The target is a bacterial response regulator.

Target sequence: MDGFIHVRLDKSTLMIEPKLPDMPPSVLLVEDEPALREMITMLLEDLGAAVTALATADEGIAMLRLQPWSLVITDVRTPGVSTGLNLAWIARKELPDTDVIVSSGYHPEMSEALPQGIHFLQKPWPLERFIECVKPYLMQDVDQRPAA

Starting nanobody, numbered sequentially along the chain: QVQLQESGGGLVQPGGSLRLSCAASGFTISTLTMGWFRQAPGKEREFVAASSWITDTINYADSVKGRFTISTDNAKNTVYLQMNSLNSGDTAVYYCAALNNIRTTGIRPSDVKYWGQGTQVTVSS

Predicted structure:
Amino acid sequence: MDGFIHVRLDKSTLMIEPKLPDMPPSVLLVEDEPALREMITMLLEDLGAAVTALATADEGIAMLRLQPWSLVITDVRTPGVSTGLNLAWIARKELPDTDVIVSSGYHPEMSEALPQGIHFLQKPWPLERFIECVKPYLMQDVDQRPAA
Amino acid sequence: QVQLQESGGGLVQPGGSLRLSCAASGFTISTLTMGWFRQAPGKEREFVAASSWITDTINYADSVKGRFTISTDNAKNTVYLQMNSLNSGDTAVYYCAALNNIRTTGIRPSDVKYWGQGTQVTVSS
């Protein structure tokens, strides 16, 4: 996010200063539990993200295709046709520059693999672990992101 | 509301060909694994073919491999089954199927989330 230096050179001179990006990092959140969805949304917003929070993977897939995303965080099991695994695979295929975290109360079934480069975060997670997991992806520097 | 509508079944002579179509509504076929099953009289519904666009994988039952081809047209939201070199063992009701399984292997009828109503294929000498 950070890393812009703006030089000011005239009578309306702006100080040279590091600037935050004009656009906050955009996060697509899919979580079917309303209280947890609201809590994660508030946390991500406190970290500077613009959050789109949805209850289902089907809604997430539709939104995924409408704009670029900095980060996708999805539960595995949600109501509807698709799962968070479907969403993660579609994101990897259609938006290769978008980072994806899959968060679940249970490990995915042994017969189903996550796409390469997807981070898995097992519930329940302490708040500190969640922050450590998401923070690198909100900074926009790919070299700072954890290996998947 | 999810719907799968098959068409293209009919009567065909041995060695002939048919192309089945399955038009999907209520979801985009590229988001799921799409497949075909068939049920011959007095038998259980059996797997024929499956395709997953998101993983670029296709799988066929051994009995149809080399003769049948599953394909998709994402613009028309339609799945096809091209059936060549048909024989009497291919006589069955063919069902379009939609699944949220990621892989195309090991698919059982109990894994299917949505079924079409079926289309009859009869291979008659």

The structures and binding outcomes described here are computed predictions, not measurements.

The first mutant is T31L, made in the starting design. Each mutant is compared with the best design so far, called the parent. Binder T31, in CDR1, rests against the target's helical residues I61 and I90. The predicted effect is strongly negative, and the mutation is dropped. No reliable binding pose emerges. Leucine suits these hydrophobic neighbors chemically, but it reaches farther than threonine and may not fit.

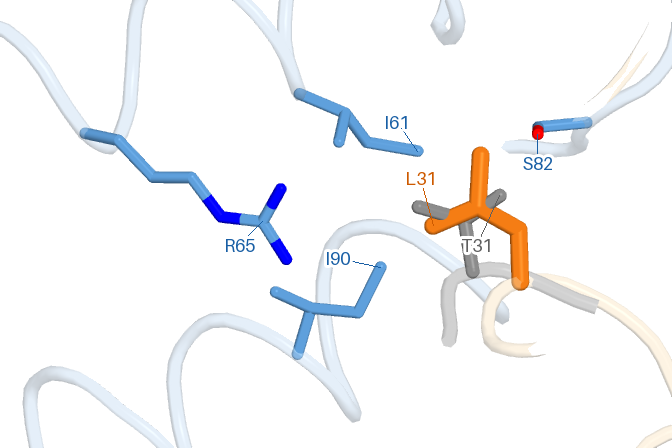
T31L beside target I61, R65, S82 and I90, with the old side chain in gray, the new one in orange and target residues in blue. Throughout, dashed lines are the polar contacts of just the one model drawn; the text counts only contacts that most of the models share.

T31V replaces the same threonine, next to target I61 and I90, swapping its hydroxyl for a methyl. Predicted binding is essentially unchanged, so the parent stays. V31 touches I90 and makes a backbone hydrogen bond to target N86, but its contact with I61 lapses, as does that of binder I102 with N86. The site seems to tolerate a side chain of threonine's size and shape.

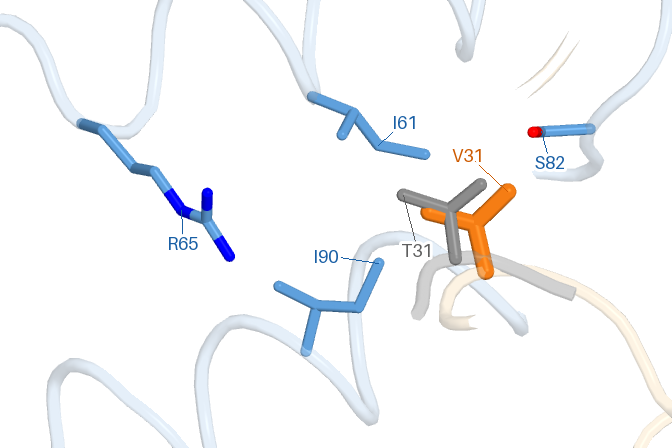
T31V with target I61, R65, S82 and I90.

Next come L32Q, I54V and R103M together, one in each CDR. In the parent, L32 lies against target V81, I54 against W89 and I90, and R103 hydrogen bonds to the backbone of target S111. The combination is predicted to diminish binding sharply and is discarded. It yields no dependable pose. A polar amide beside V81 is a plausible cost, but this mutant cannot separate the three mutations.

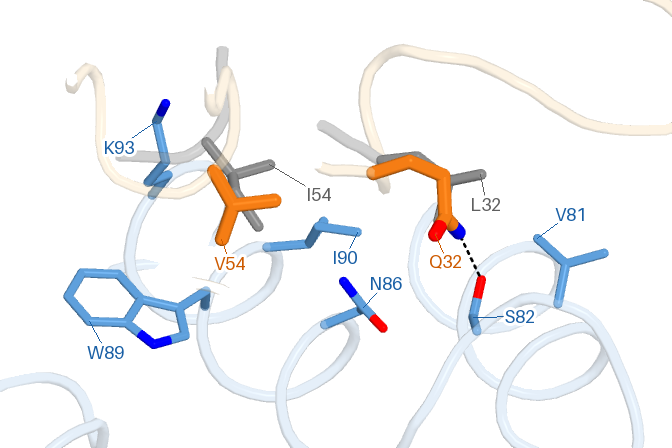
I54V and L32Q with target V81, S82, N86, W89, I90 and K93.

S30D changes a CDR1 serine that hydrogen bonds to target R65. The predicted effect is positive, and this mutant becomes the parent. D30 forms a salt bridge with R65, and binder K113 picks up a contact with target V81. The aspartate also sits near the like charge of target E94, but pairing with the arginine apparently outweighs that repulsion.

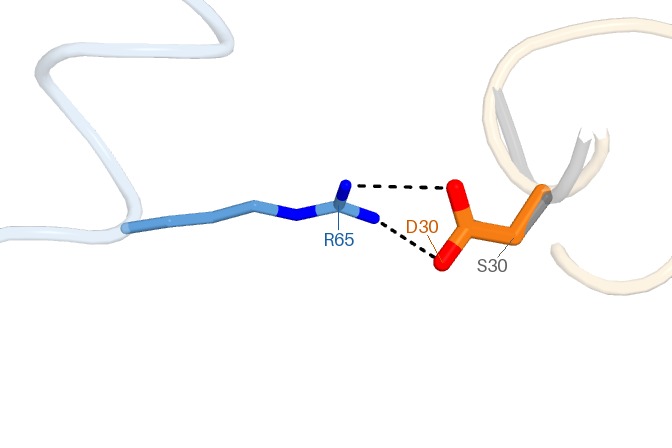
S30D with target R65.

The next mutant combines D30N, N100L and K113R. D30 holds the salt bridge to target R65. In CDR3, K113 touches target V81, while N100 hydrogen bonds to the V81 backbone, leans on T83 and bonds through its own backbone to N86. Predicted binding falls steeply, and the parent is kept. The complex has no trustworthy pose. Asparagine lacks the charge for the salt bridge and leucine has no side-chain hydrogen bond to offer, so either or both could be responsible, and K113R cannot be excluded.

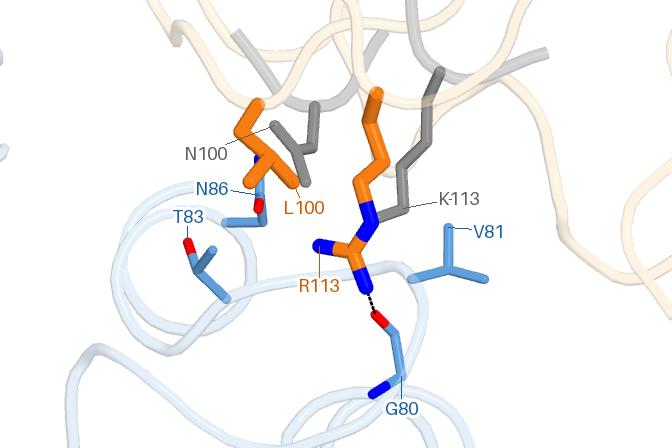
N100L and K113R with target G80, V81, T83 and N86.

I54K puts a lysine in CDR2, where isoleucine sits against target W89 and I90. The mutation is predicted to diminish binding greatly and is not kept. No convincing pose is found. A long, positively charged side chain is probably a poor match for this hydrophobic patch, especially with target K93 nearby.

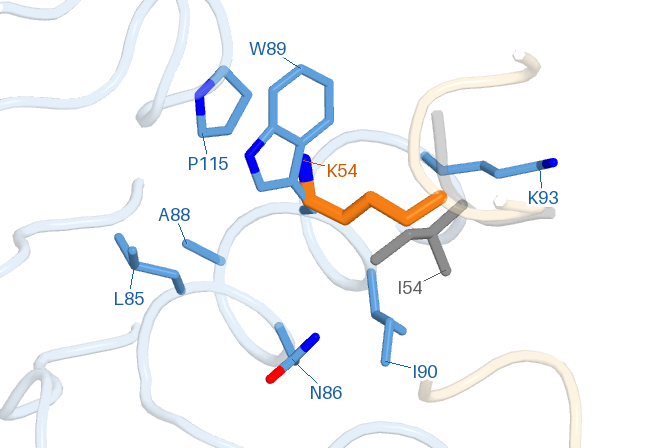
I54K laid onto the parent's pose, with target residues including W89, I90 and K93.

N101P and R103S both fall in CDR3. N101 has no persistent contact with the target, and R103 in this parent only grazes target S111, E112 and A113. The predicted effect is negative, so neither is carried forward. Neither new residue engages the target steadily. Binder K113 gains hydrogen bonds to the backbone of target G80 and V81, but the flanking binder residues N100 and I102 both lose their hold on target N86. Proline restricts the backbone and may distort this stretch of the loop, though its effect is not isolated.

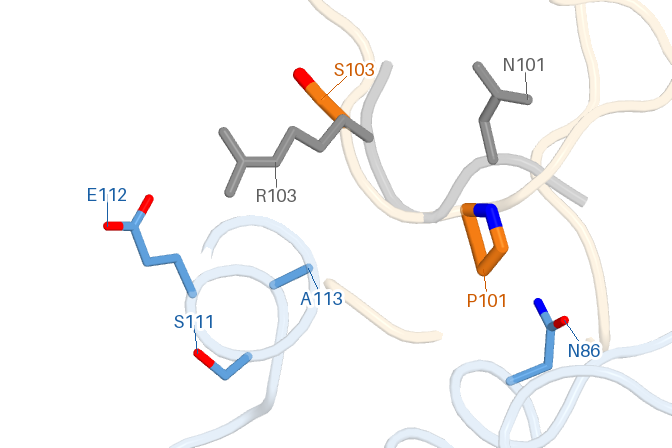
R103S and N101P with target N86, S111, E112 and A113.

T55S and I102S place serines at two positions that meet target W89. T55, in CDR2, touches that tryptophan, and I102, in CDR3, lies across L85, N86 and W89. Together they are predicted to diminish binding severely, and the parent stands. The mutant settles into no reliable pose. Both mutations remove nonpolar surface from around W89, a likely cause, although their shares are unknown.

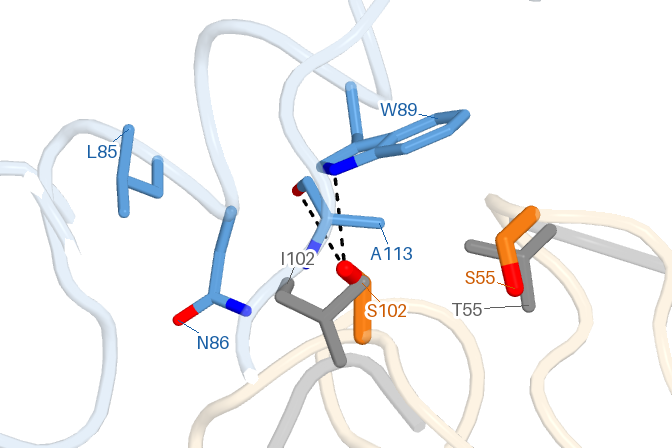
I102S and T55S with target L85, N86, W89 and A113.

T55W, on its own, sets a large aromatic ring where threonine touches target W89. Here the predicted effect is strongly negative, and the mutation is rejected. There is no credible pose to inspect. Tryptophans can stack on one another, but this position may lack room for so large a ring.

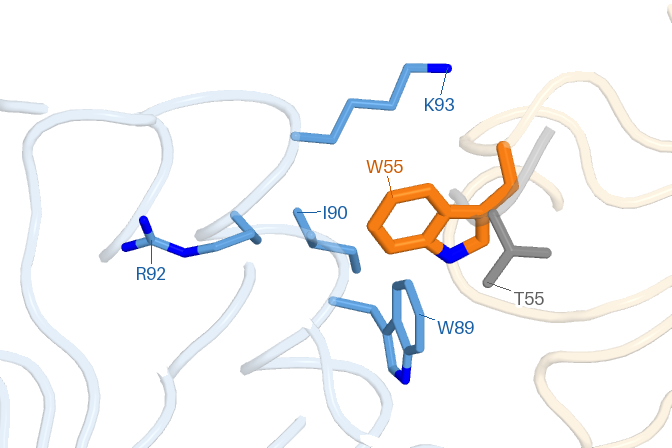
T55W with target W89, I90, R92 and K93.

T31V is now tried in the parent that carries D30. Here T31 contacts target I61 and I90 and makes a backbone hydrogen bond to N86. The mutation is predicted to boost binding, and it joins D30 in the new parent. V31 preserves all these contacts, and binder I102 gains a backbone hydrogen bond to target E112. A fully nonpolar side chain of the same shape plausibly suits the two isoleucines. The same mutation was neutral beside S30, so its value may depend on its neighbor.

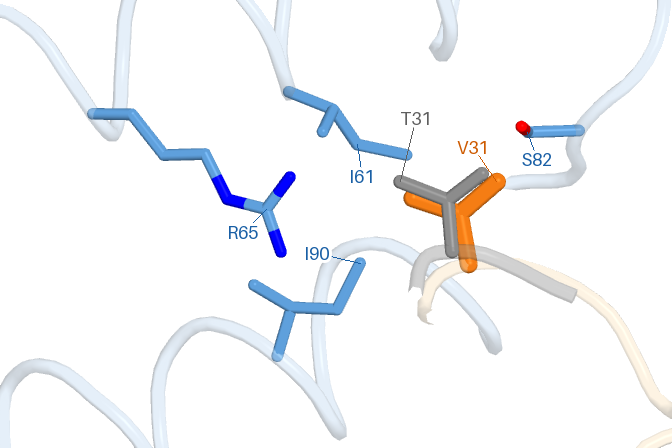
T31V with target I61, R65, S82 and I90.

T28D adds another acidic residue to CDR1, at a threonine that only brushes target R65. The predicted effect is neutral, and T28 is retained. D28 does form a salt bridge with R65, while binder I102 loses its hydrogen bond and packing with target E112. That loss may offset the gain, or an arginine already paired with D30 may have little more to give.

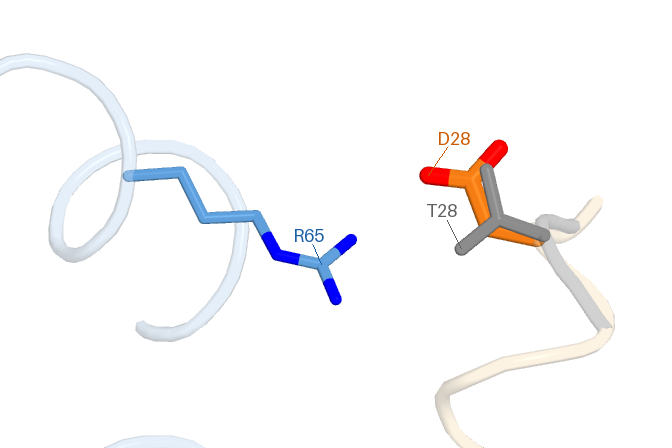
T28D with target R65.

I54P, T55N and T104V are tested as a set. In this parent I54 contacts target N86, W89 and I90, T55 touches W89, and T104 in CDR3 has no lasting target contact. Predicted binding drops heavily, and the set is abandoned. No pose can be assigned with confidence. Suspicion falls on the two CDR2 mutations, since they alter residues that meet the target directly.

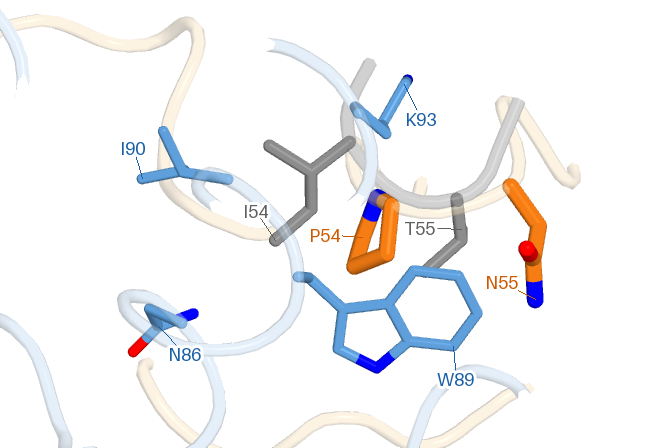
I54P and T55N with target N86, W89, I90 and K93.

The following mutant carries just I54P and T55N, again replacing the isoleucine against target N86, W89 and I90 and the threonine against W89. The predicted effect is strongly negative, leaving the parent in place. A reliable pose is again missing, so T104V is not needed for the loss. Proline may bend CDR2 away from the target helix, and asparagine lacks threonine's methyl for packing on the tryptophan.

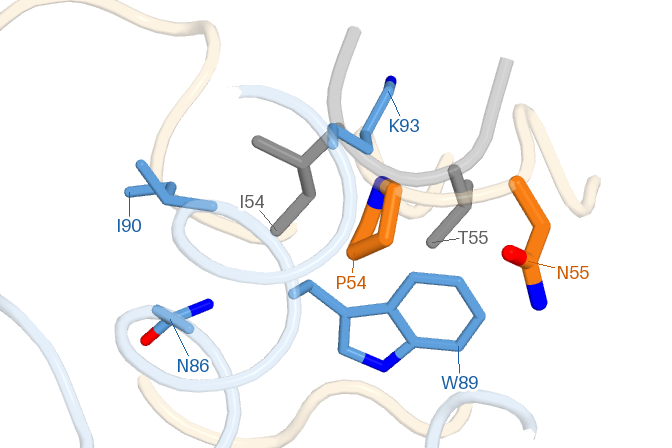
I54P and T55N with target N86, W89, I90 and K93.

I54P is then paired with S52N. Binder S52, in CDR2, makes no steady contact with the target, whereas I54 meets N86, W89 and I90. This pair is predicted to diminish binding drastically and is set aside. Its pose remains unresolved. Proline at 54 is common to this mutant and the previous two, which makes it the likeliest cause, although it is never tested alone.

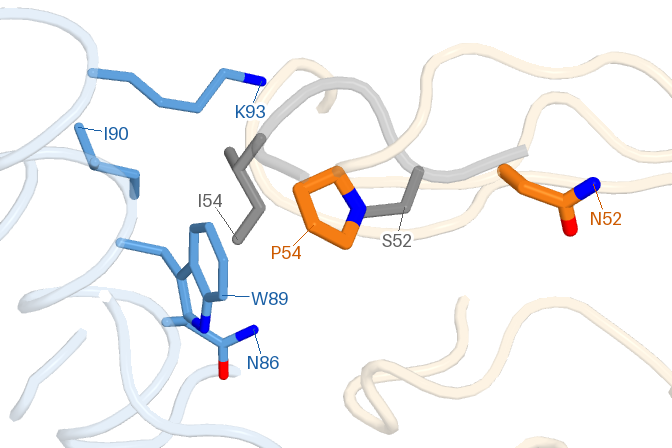
I54P and S52N with target N86, W89, I90 and K93.

S52N, R103S and Y114I make up the next mutant. S52 has no stable target contact, R103 skims target S111 and E112, and Y114, at the end of CDR3, rests on target V81. The predicted effect is positive, and all three pass into the parent. I114 keeps the V81 contact, while N52 and S103 have no steady partners. Binder I54 gains a contact with target K93, but binder D56 loses its salt bridge to K93 and I102 its hydrogen bond to target E112. These contacts do not explain the gain, and no single mutation can be credited. The tolerance of S52N and R103S here does point toward the prolines as the trouble in their earlier pairings.

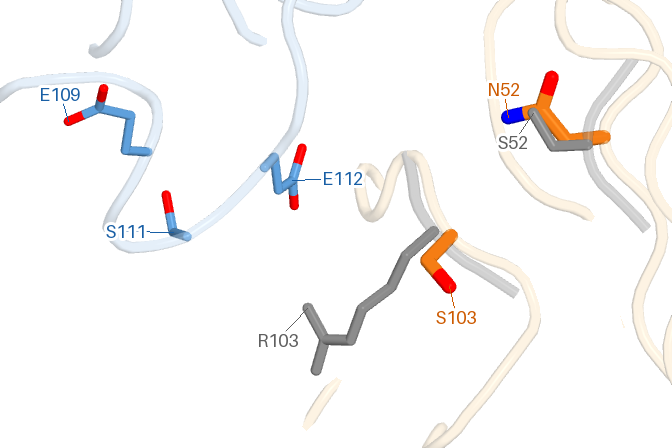
R103S and S52N with target E109, S111 and E112.

W53Q and I54V shrink adjacent CDR2 residues. W53 lies against target K93 and hydrogen bonds to it through the backbone, and I54 touches W89, I90 and K93. The pair is predicted to boost binding and becomes part of the parent. Q53 keeps the backbone hydrogen bond, and V54 stays on W89 and I90. Neither packs against K93 any longer, and the salt bridge from binder D56 to K93 returns. Less bulk may leave the lysine free to reach the aspartate, though the two mutations are not separated. Valine also preserves the branched, nonpolar character that lysine and proline lack at 54.

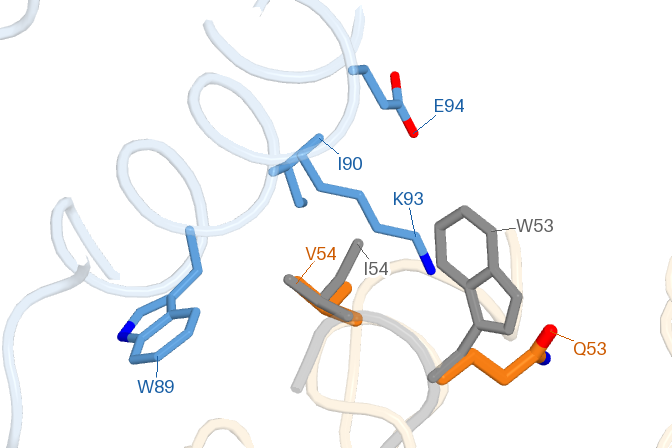
I54V and W53Q with target W89, I90, K93 and E94.

T55D introduces a negative charge where the binder's threonine touches target W89. The predicted effect is strongly negative, so T55 stays. D55 makes no sustained contact with the target, and binder I102 loses its contact with N86, while binder V2 gains one with V81. A carboxylate probably prefers water to the tryptophan ring. Every mutant that replaces T55 has fared much worse, suggesting a need for a compact side chain with some nonpolar surface.

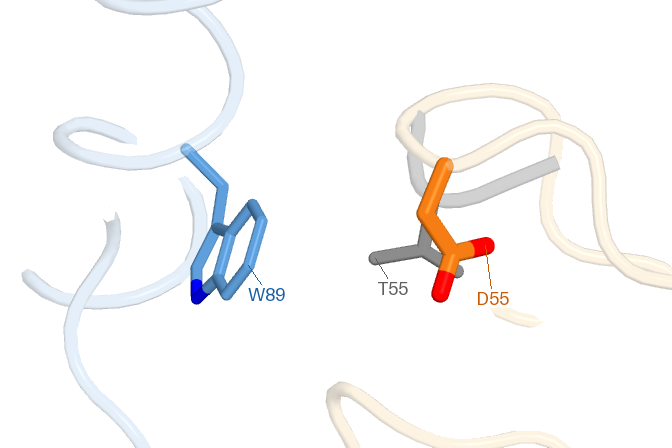
T55D with target W89.

L32Q is tried alone, replacing a CDR1 leucine that now contacts target V81 and S82. It is predicted to diminish binding substantially, and the parent is retained. Q32 still touches V81 and adds a hydrogen bond to S82. Binder V2 and F27 also reach V81, V31 gains a backbone hydrogen bond to target N86, and D30 is no longer close to target E94. However, binder N100 loses both its hydrogen bond to the V81 backbone and its contact with T83. The new contacts apparently cannot make up for disturbing N100 and giving up the leucine's hydrophobic packing. L32Q could also account for the earlier loss alongside I54V and R103M.

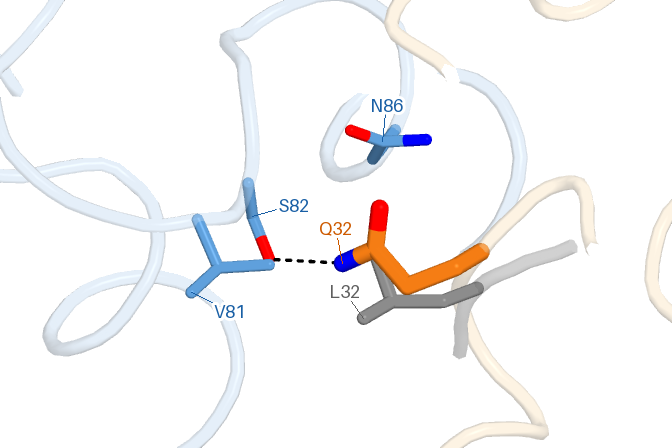
L32Q with target V81, S82 and N86.

The best design overall carries S30D, T31V, S52N, W53Q, I54V, R103S and Y114I. Its predicted binding is far better than that of the starting design, and its interface is modelled with confidence.

Final sequence: QVQLQESGGGLVQPGGSLRLSCAASGFTIDVLTMGWFRQAPGKEREFVAASNQVTDTINYADSVKGRFTISTDNAKNTVYLQMNSLNSGDTAVYYCAALNNISTTGIRPSDVKIWGQGTQVTVSS

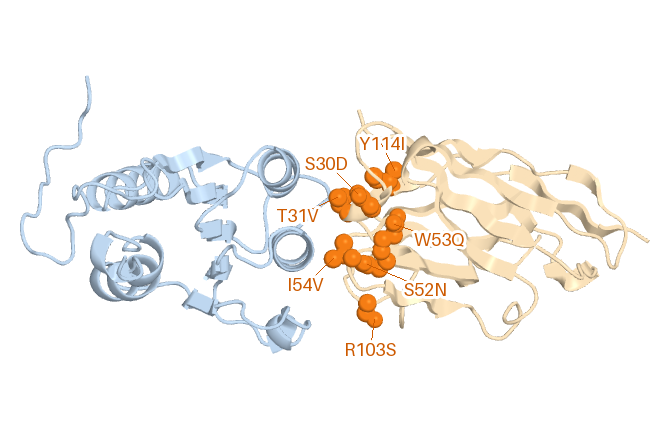
The whole final complex, with the target in pale blue, the binder in pale orange and the side chains that differ from the start as orange spheres.

For this target, the predictions favor compact, largely nonpolar side chains on the helical patch formed by I61, L85, W89 and I90. Binder V31 covers I61 and I90, V54 covers W89 and I90, T55 touches W89, and I102 spans L85, N86 and W89. On the target's V81 to T83 loop, they favor leucine at binder 32, a hydrophobic residue such as isoleucine at 114, and asparagine at 100 to hydrogen bond with the V81 backbone. Support for N100 and I102 comes from their contacts and from combined mutants only.

Around that patch, the favored designs pair binder D30 with target R65 and binder D56 with target K93, and position 53 needs no large ring to keep its backbone hydrogen bond to K93. An extra aspartate at binder 28 brings no predicted benefit. The predictions argue against leucine at 31, glutamine at 32, lysine at 54, and bulk or negative charge at 55, and, less directly, against proline at 54 or 101.